The target is a plasmid stabilization system protein from Desulfovibrionaceae.

Target sequence: MQIRFSPESVEDLKCLYEFIAEHDMDAARATALNLKSAINRFADFPHIGHPLDDLVGVREFVFGRYVIRYMVKEGFVYVLRVWHGREDR

Starting antibody Fv, numbered sequentially along each chain: VH: QVQLVQSGAEVKKPGASVKVSCKASGYTFTNYAINWMRQAPGQGLEWMGWIDPDTGVTKYADKFQGRVTFTLDTSISTAYMELSRLRSDDTAVYYCARLLNHGYDYFDYWGQGTLVTVSS VL: DVVMTQSPLSLPVTLGQPASISCRSSQSLLIIDLGNFLHWYLQKPGQSPQLLIYKASNRASGVPDRFSGSGSGTDFTLKISRVEAEDVGVYYCMQTLQAPITFGQGTKLEIK

In silico complex, binder last:
Amino acid sequence: MQIRFSPESVEDLKCLYEFIAEHDMDAARATALNLKSAINRFADFPHIGHPLDDLVGVREFVFGRYVIRYMVKEGFVYVLRVWHGREDR
Amino acid sequence: QVQLVQSGAEVKKPGASVKVSCKASGYTFTNYAINWMRQAPGQGLEWMGWIDPDTGVTKYADKFQGRVTFTLDTSISTAYMELSRLRSDDTAVYYCARLLNHGYDYFDYWGQGTLVTVSS
Amino acid sequence: DVVMTQSPLSLPVTLGQPASISCRSSQSLLIIDLGNFLHWYLQKPGQSPQLLIYKASNRASGVPDRFSGSGSGTDFTLKISRVEAEDVGVYYCMQTLQAPITFGQGTKLEIK
Repeated sequence: MQIRFSPESVEDLKCLYEFIAEHDMDAARATALNLKSAINRFADFPHIGHPLDDLVGVREFVFGRYVIRYMVKEGFVYVLRVWHGREDR
Repeated sequence: QVQLVQSGAEVKKPGASVKVSCKASGYTFTNYAINWMRQAPGQGLEWMGWIDPDTGVTKYADKFQGRVTFTLDTSISTAYMELSRLRSDDTAVYYCARLLNHGYDYFDYWGQGTLVTVSS
Repeated sequence: DVVMTQSPLSLPVTLGQPASISCRSSQSLLIIDLGNFLHWYLQKPGQSPQLLIYKASNRASGVPDRFSGSGSGTDFTLKISRVEAEDVGVYYCMQTLQAPITFGQGTKLEIK
């Protein structure tokens, strides 16, 4: 399956990268690679996220402090949002 | 409790097709993908692919692409694997298994296996 | 495809002695913050495979503490501290980092 990103998720990733890079460029790069690796697994296993009862066809994958919201469409996975839980919880 | 129950053993001739069922119980069927594996006599395990009961999306291992079809009957929480144009080296025990999600990503429950024998 | 290589393929062991099984992958199975996508199964004679260890080092529920897993990246080890008669069967490592999901060749553990 192909992976596609919503405009919101692209902005989420950009903001996260820039926030980390202000303090540690190497950490920002490592985080970007880690997120890319985690998201790329959806192409092979689109069902590894937990389905949301209130949003048909939408799943969330939680790892560490990241939450990736995505949906499975015909022929591709659509990444909707990427959140970091710094201000939540 | 989670259970996967497969259909009974089958004997087929070369060129025929076989359809193995896998009935799930004890969980929400649409939450987890059903994976299919096979094991030839005295051999190791081989992954055939998966079907997502939520979306109906399938993935097939390249070796089986064009010969295998995964289908569902969600009204009875059942998955099916159909393998066509059988040959003697398709003789194996066929397993279904549930892939656990949430970052664990392993098979936590397996069916009991279905022996398919292909002989002339 | 990720190739999984087990050694040894045959493992005769005296009851009560330790056993060790190696699994090597053709590429790293580690995603930082997610762990290693490497799991160990035991297939007892006439049975379906059963999970022993998930994510390289975590014992599955109900698995005796004589079983332990270690390793990271490409090199993984399953250890049995004291082999019992019920441990007889074929042990498989399996990766779920990417499709196709692949298994090691199996290690047949038997009592000598």

The structures and binding effects described here, however plausible, are computed predictions rather than measurements.

The first variant combines heavy-chain D105R with light-chain I31H, and its predicted binding is far weaker than that of the starting design. Originally, heavy-chain D105 forms a salt bridge with target R41, while light-chain I31 rests against target S37 and R41. The variant cannot be placed reliably. Repulsion between the arginines is a likely cause, although neither substitution is tested alone.

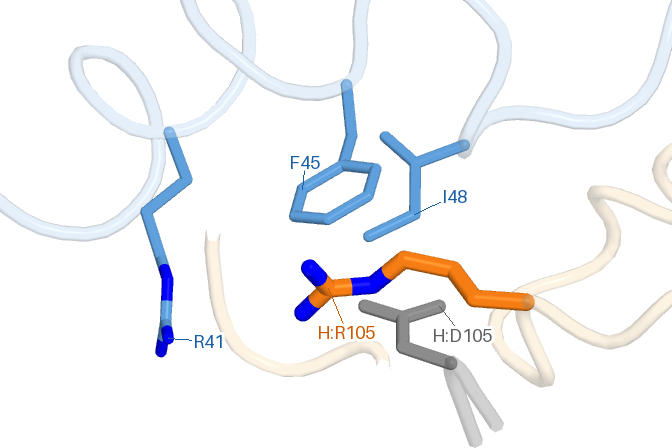
Heavy-chain D105R beside target R41, F45 and I48, with the old side chain in gray, the new in orange and target residues in blue. Each close-up shows one of several predicted models, with close polar atoms joined by dashes; the text goes by what most predictions agree on, which may be fewer bonds.

With heavy-chain N101W in place, the antibody is predicted to bind worse than the starting design. The asparagine touches target I48, whereas tryptophan extends along I48, G49, H50 and P51. This broader contact does not explain the loss.

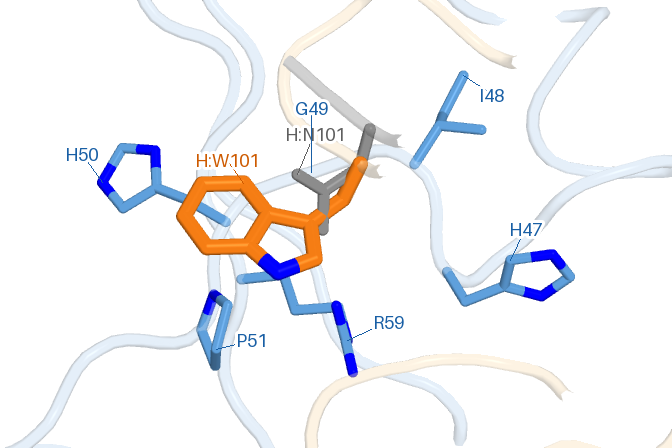
Heavy-chain N101W with target H47 to P51 and R59.

The antibody bearing light-chain D33F is expected to bind about as well as the starting design. A hydrogen bond to target N34 gives way to packing against F63 and G64, and light-chain L34 leaves target A38. The gains and losses may cancel.

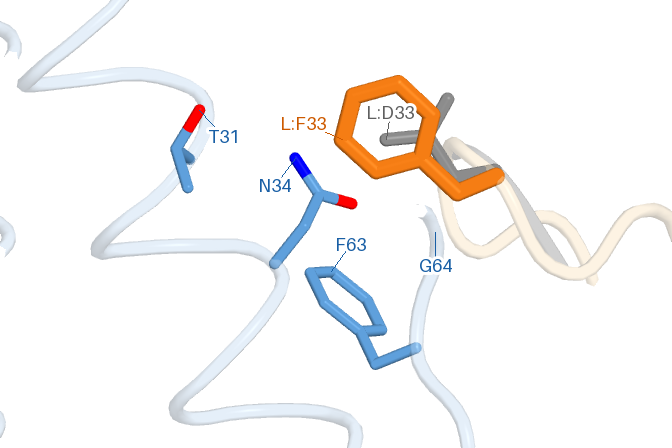
Light-chain D33F with target N34, F63 and G64.

For heavy-chain A33Q, modelled binding is far weaker than that of the starting design. Glutamine keeps alanine's contact with target H47 and adds a hydrogen bond to it, but heavy-chain T55 loses target V72. The longer side chain may disturb the surrounding fit.

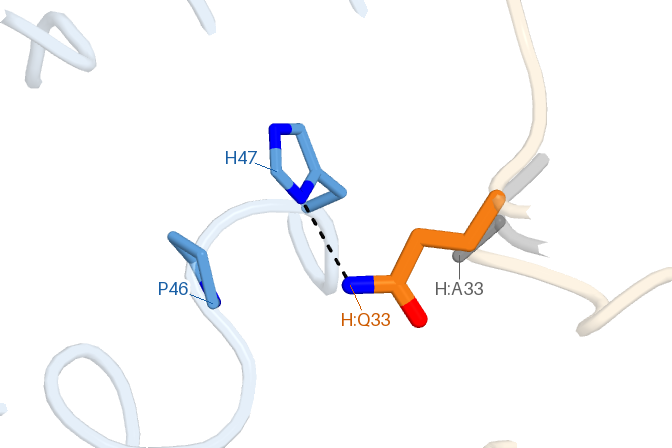
Heavy-chain A33Q with target P46 and H47.

With heavy-chain T55V/G103F, the antibody is predicted to bind much worse. Beforehand, T55 lies against target V72 and G103 only grazes target I48 and F61; afterwards, no dependable arrangement emerges. Phenylalanine may crowd the CDR-H3 loop, but its effect cannot be separated from that of valine.

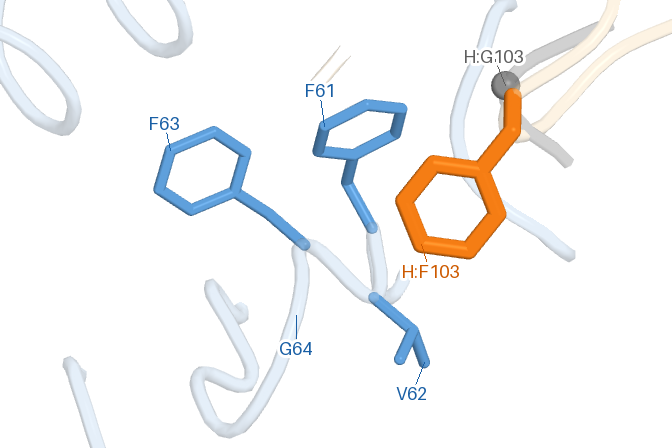
Heavy-chain G103F with target F61 to G64.

The antibody bearing light-chain D33N is computed to hold the target about as well as the starting design, which remains the best design so far. Asparagine contacts target F63 in place of the hydrogen bond to N34, and heavy-chain D105 loses its packing against target I48. The negative charge at light-chain position 33 thus appears dispensable.

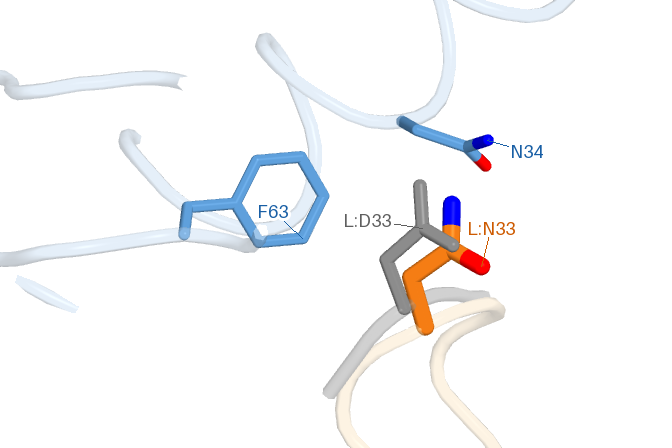
Light-chain D33N with target N34 and F63.

The next variant pairs heavy-chain V57D with light-chain D33Y, and its predicted binding is stronger, so both substitutions are carried forward. Heavy-chain position 57 touches target M1 before and after, while the tyrosine trades aspartate's hydrogen bond to target N34 for packing against F63 and G64. Light-chain A99 gains target F45, whereas heavy-chain L99 loses target H47 and light-chain L34 loses target A38. Aromatic packing may help, but phenylalanine makes the same contacts without benefit, and this pair alone cannot assign the credit.

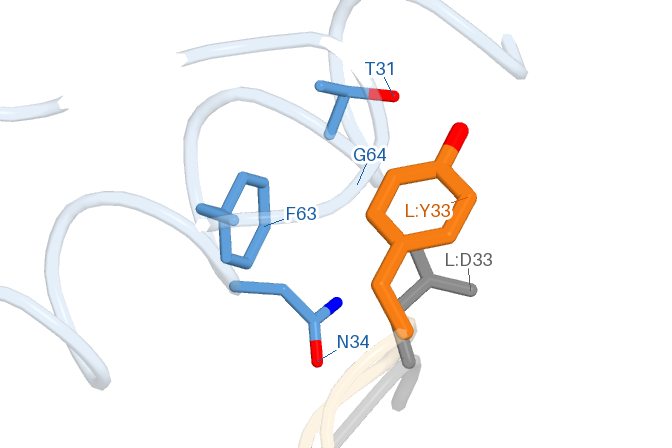
Light-chain D33Y with target N34, F63 and G64.

With heavy-chain D54S added, the antibody is predicted to bind better than the best design so far, and the serine is kept. A salt bridge to target R59 dwindles to a marginal contact, which does not itself explain the gain. Possibly the ion pair fails to repay the cost of stripping water from its charges.

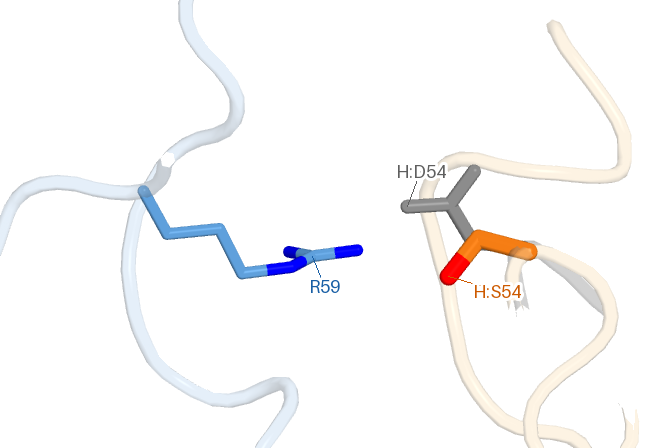
Heavy-chain D54S with target R59.

The antibody bearing heavy-chain W50V is expected to bind far worse than the best design so far. Tryptophan donates a hydrogen bond to the backbone of target D44 and covers F45, P46 and H47. Valine has neither the donor nor the reach, which probably explains why the variant finds no trustworthy placement.

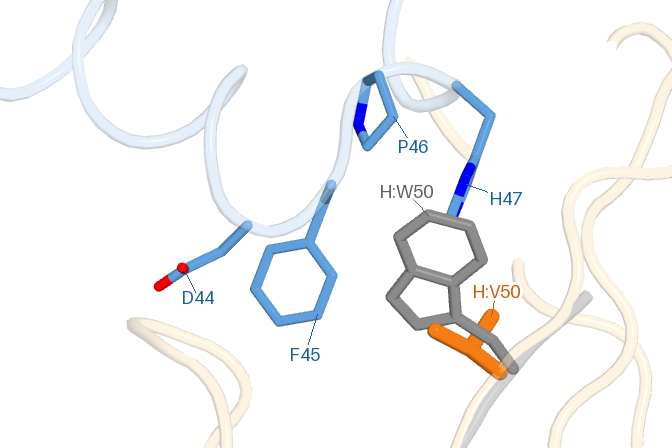
Heavy-chain W50V, laid onto the earlier design's pose, with target D44 to H47.

For heavy-chain G103W, computed binding is far weaker. Glycine's faint contact with target I48 and F61 gives way to a complex too uncertain to interpret. This single substitution suggests, in keeping with the earlier phenylalanine variant, that the loop needs glycine's small size or backbone freedom.

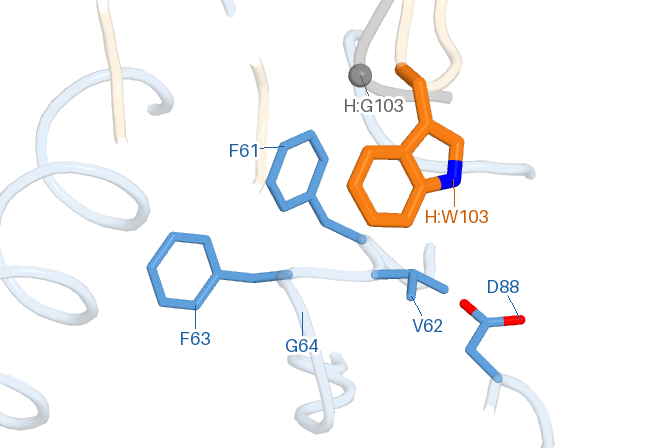
Heavy-chain G103W with target F61 to G64 and D88.

With light-chain I32P in place, the antibody is predicted to bind much worse. Isoleucine both touches target N34 and hydrogen-bonds to it through the backbone; proline keeps only the packing. Light-chain I31 also loses target N34, although heavy-chain N101 gains target G49. Proline's missing amide hydrogen and rigid ring plausibly disrupt this part of CDR-L1.

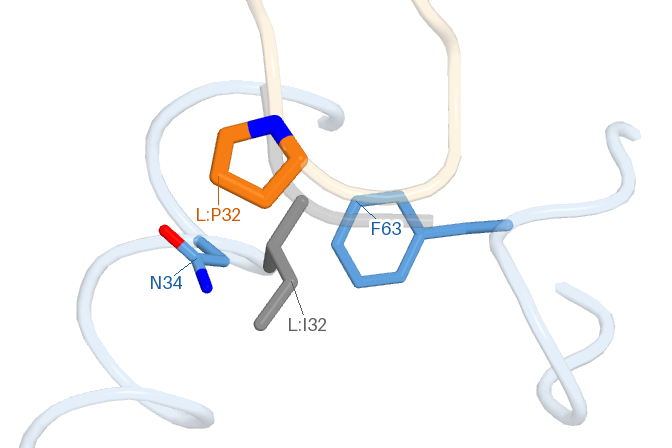
Light-chain I32P with target N34 and F63.

The antibody bearing heavy-chain H102G is expected to bind more tightly than the best design so far, and replaces it. Histidine's packing and hydrogen bond with target H50 disappear, but the bond between its backbone and that of target I48 survives. The lost contacts do not account for the improvement; glycine may let the loop form the remaining bond with less strain.

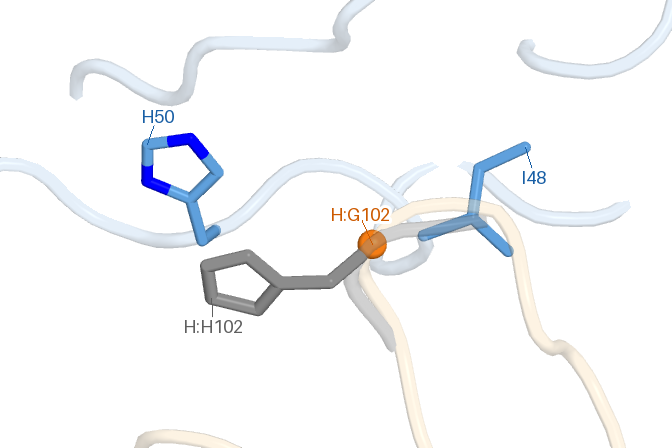
Heavy-chain H102G with target I48 and H50.

For the reversion light-chain Y33D, modelled binding is weaker. Where tyrosine lies against target F63 and G64, aspartate scarcely reaches them or N34. Target N34 also loses its contact with light-chain I31 and its hydrogen bond to light-chain I32. Tyrosine therefore contributes in this background, perhaps by steadying the loop.

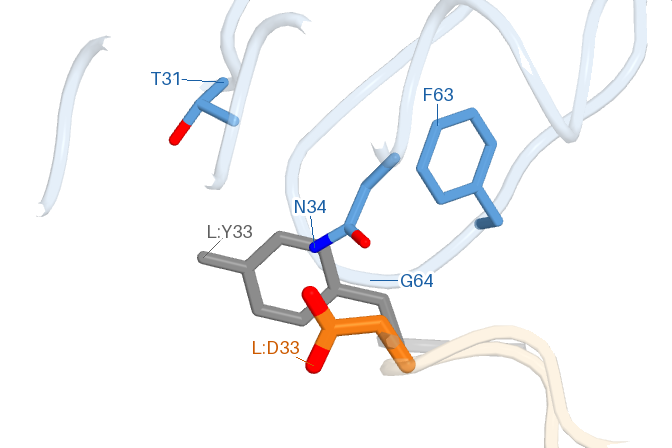
Light-chain Y33D with target N34, F63 and G64.

With heavy-chain S54I/D105L, the antibody is predicted to bind worse than the best design so far. Isoleucine meets target P51, where serine only brushes R59, and leucine keeps target I48 but exchanges the R41 salt bridge for contact with F45. Heavy-chain D52 gains a salt bridge to target R59 and heavy-chain L99 reaches target F45, while heavy-chain N31 loses target P51 and light-chain I31 loses target N34 and S37. Leaving R41 without its acidic partner is a plausible cause, though it is not isolated.

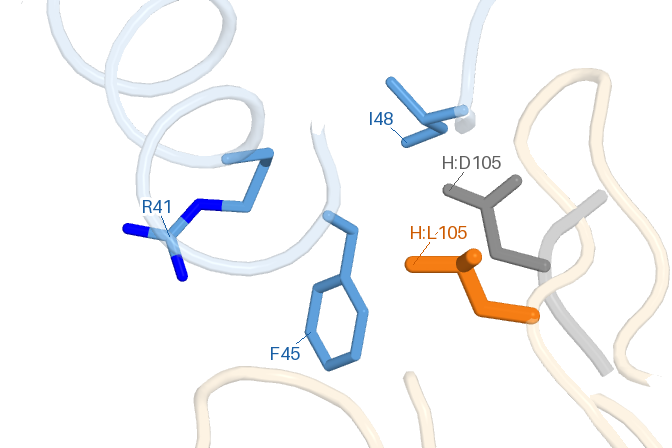
Heavy-chain D105L with target R41, F45 and I48.

The antibody bearing heavy-chain G102W and light-chain I31Y is computed to bind far worse. The glycine bonds to the backbone of target I48 and the isoleucine fits against target N34, S37 and R41, whereas their replacements yield no credible complex. Either large ring could obstruct the fit.

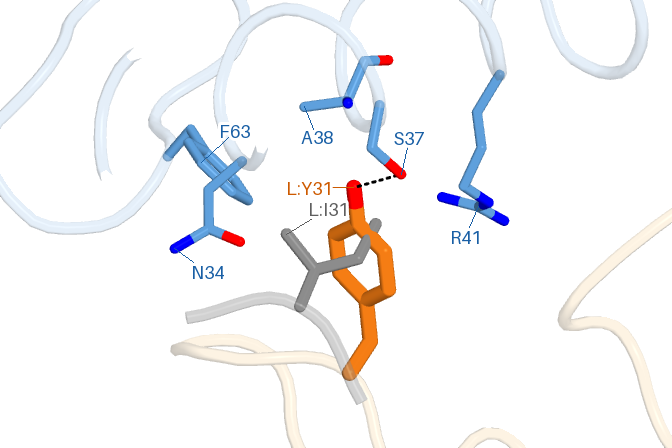
Light-chain I31Y with target N34, S37, A38 and R41.

The best design overall carries heavy-chain D54S/V57D/H102G and light-chain D33Y. Its interface is modelled with confidence, and its predicted binding is far stronger than that of the starting design.

Final sequence: VH: QVQLVQSGAEVKKPGASVKVSCKASGYTFTNYAINWMRQAPGQGLEWMGWIDPSTGDTKYADKFQGRVTFTLDTSISTAYMELSRLRSDDTAVYYCARLLNGGYDYFDYWGQGTLVTVSS VL: DVVMTQSPLSLPVTLGQPASISCRSSQSLLIIYLGNFLHWYLQKPGQSPQLLIYKASNRASGVPDRFSGSGSGTDFTLKISRVEAEDVGVYYCMQTLQAPITFGQGTKLEIK

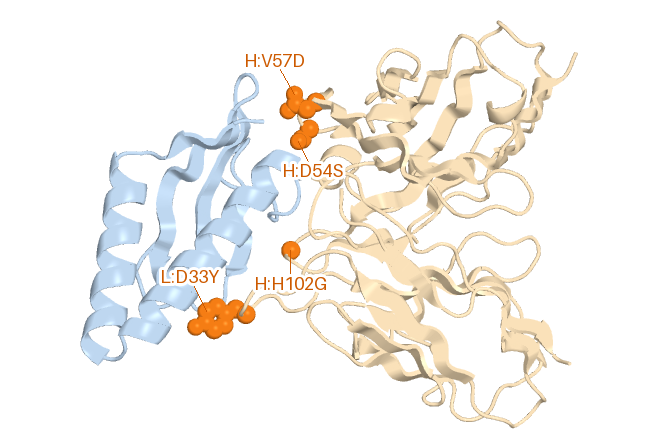
The final complex, with the target in pale blue, the antibody in pale orange and the substituted side chains as orange spheres.

Against this target, the predictions favor a binder that surrounds R41 and covers the stretch from D44 to I48. Target R41 appears best served by an acid at heavy-chain position 105, hydrophobic packing from light-chain I31 and F37, and backbone hydrogen bonds from light-chain T96 and L97. The adjoining stretch calls for tryptophan at heavy-chain position 50, supported by light-chain A99 and I101, and for small residues at heavy-chain positions 33, 102 and 103. Tyrosine at light-chain position 33 suits target F63 and G64, and serine is preferred to aspartate at heavy-chain position 54; the separate value of heavy-chain D57 is unknown.

The predictions disfavor proline at light-chain position 32 and added bulk at heavy-chain positions 33, 101 and 103. On the evidence of paired substitutions only, they also discourage replacing heavy-chain D105 or light-chain I31. Preserving backbone hydrogen bonds and leaving room around CDR-H3 appear to matter more than adding side-chain contacts.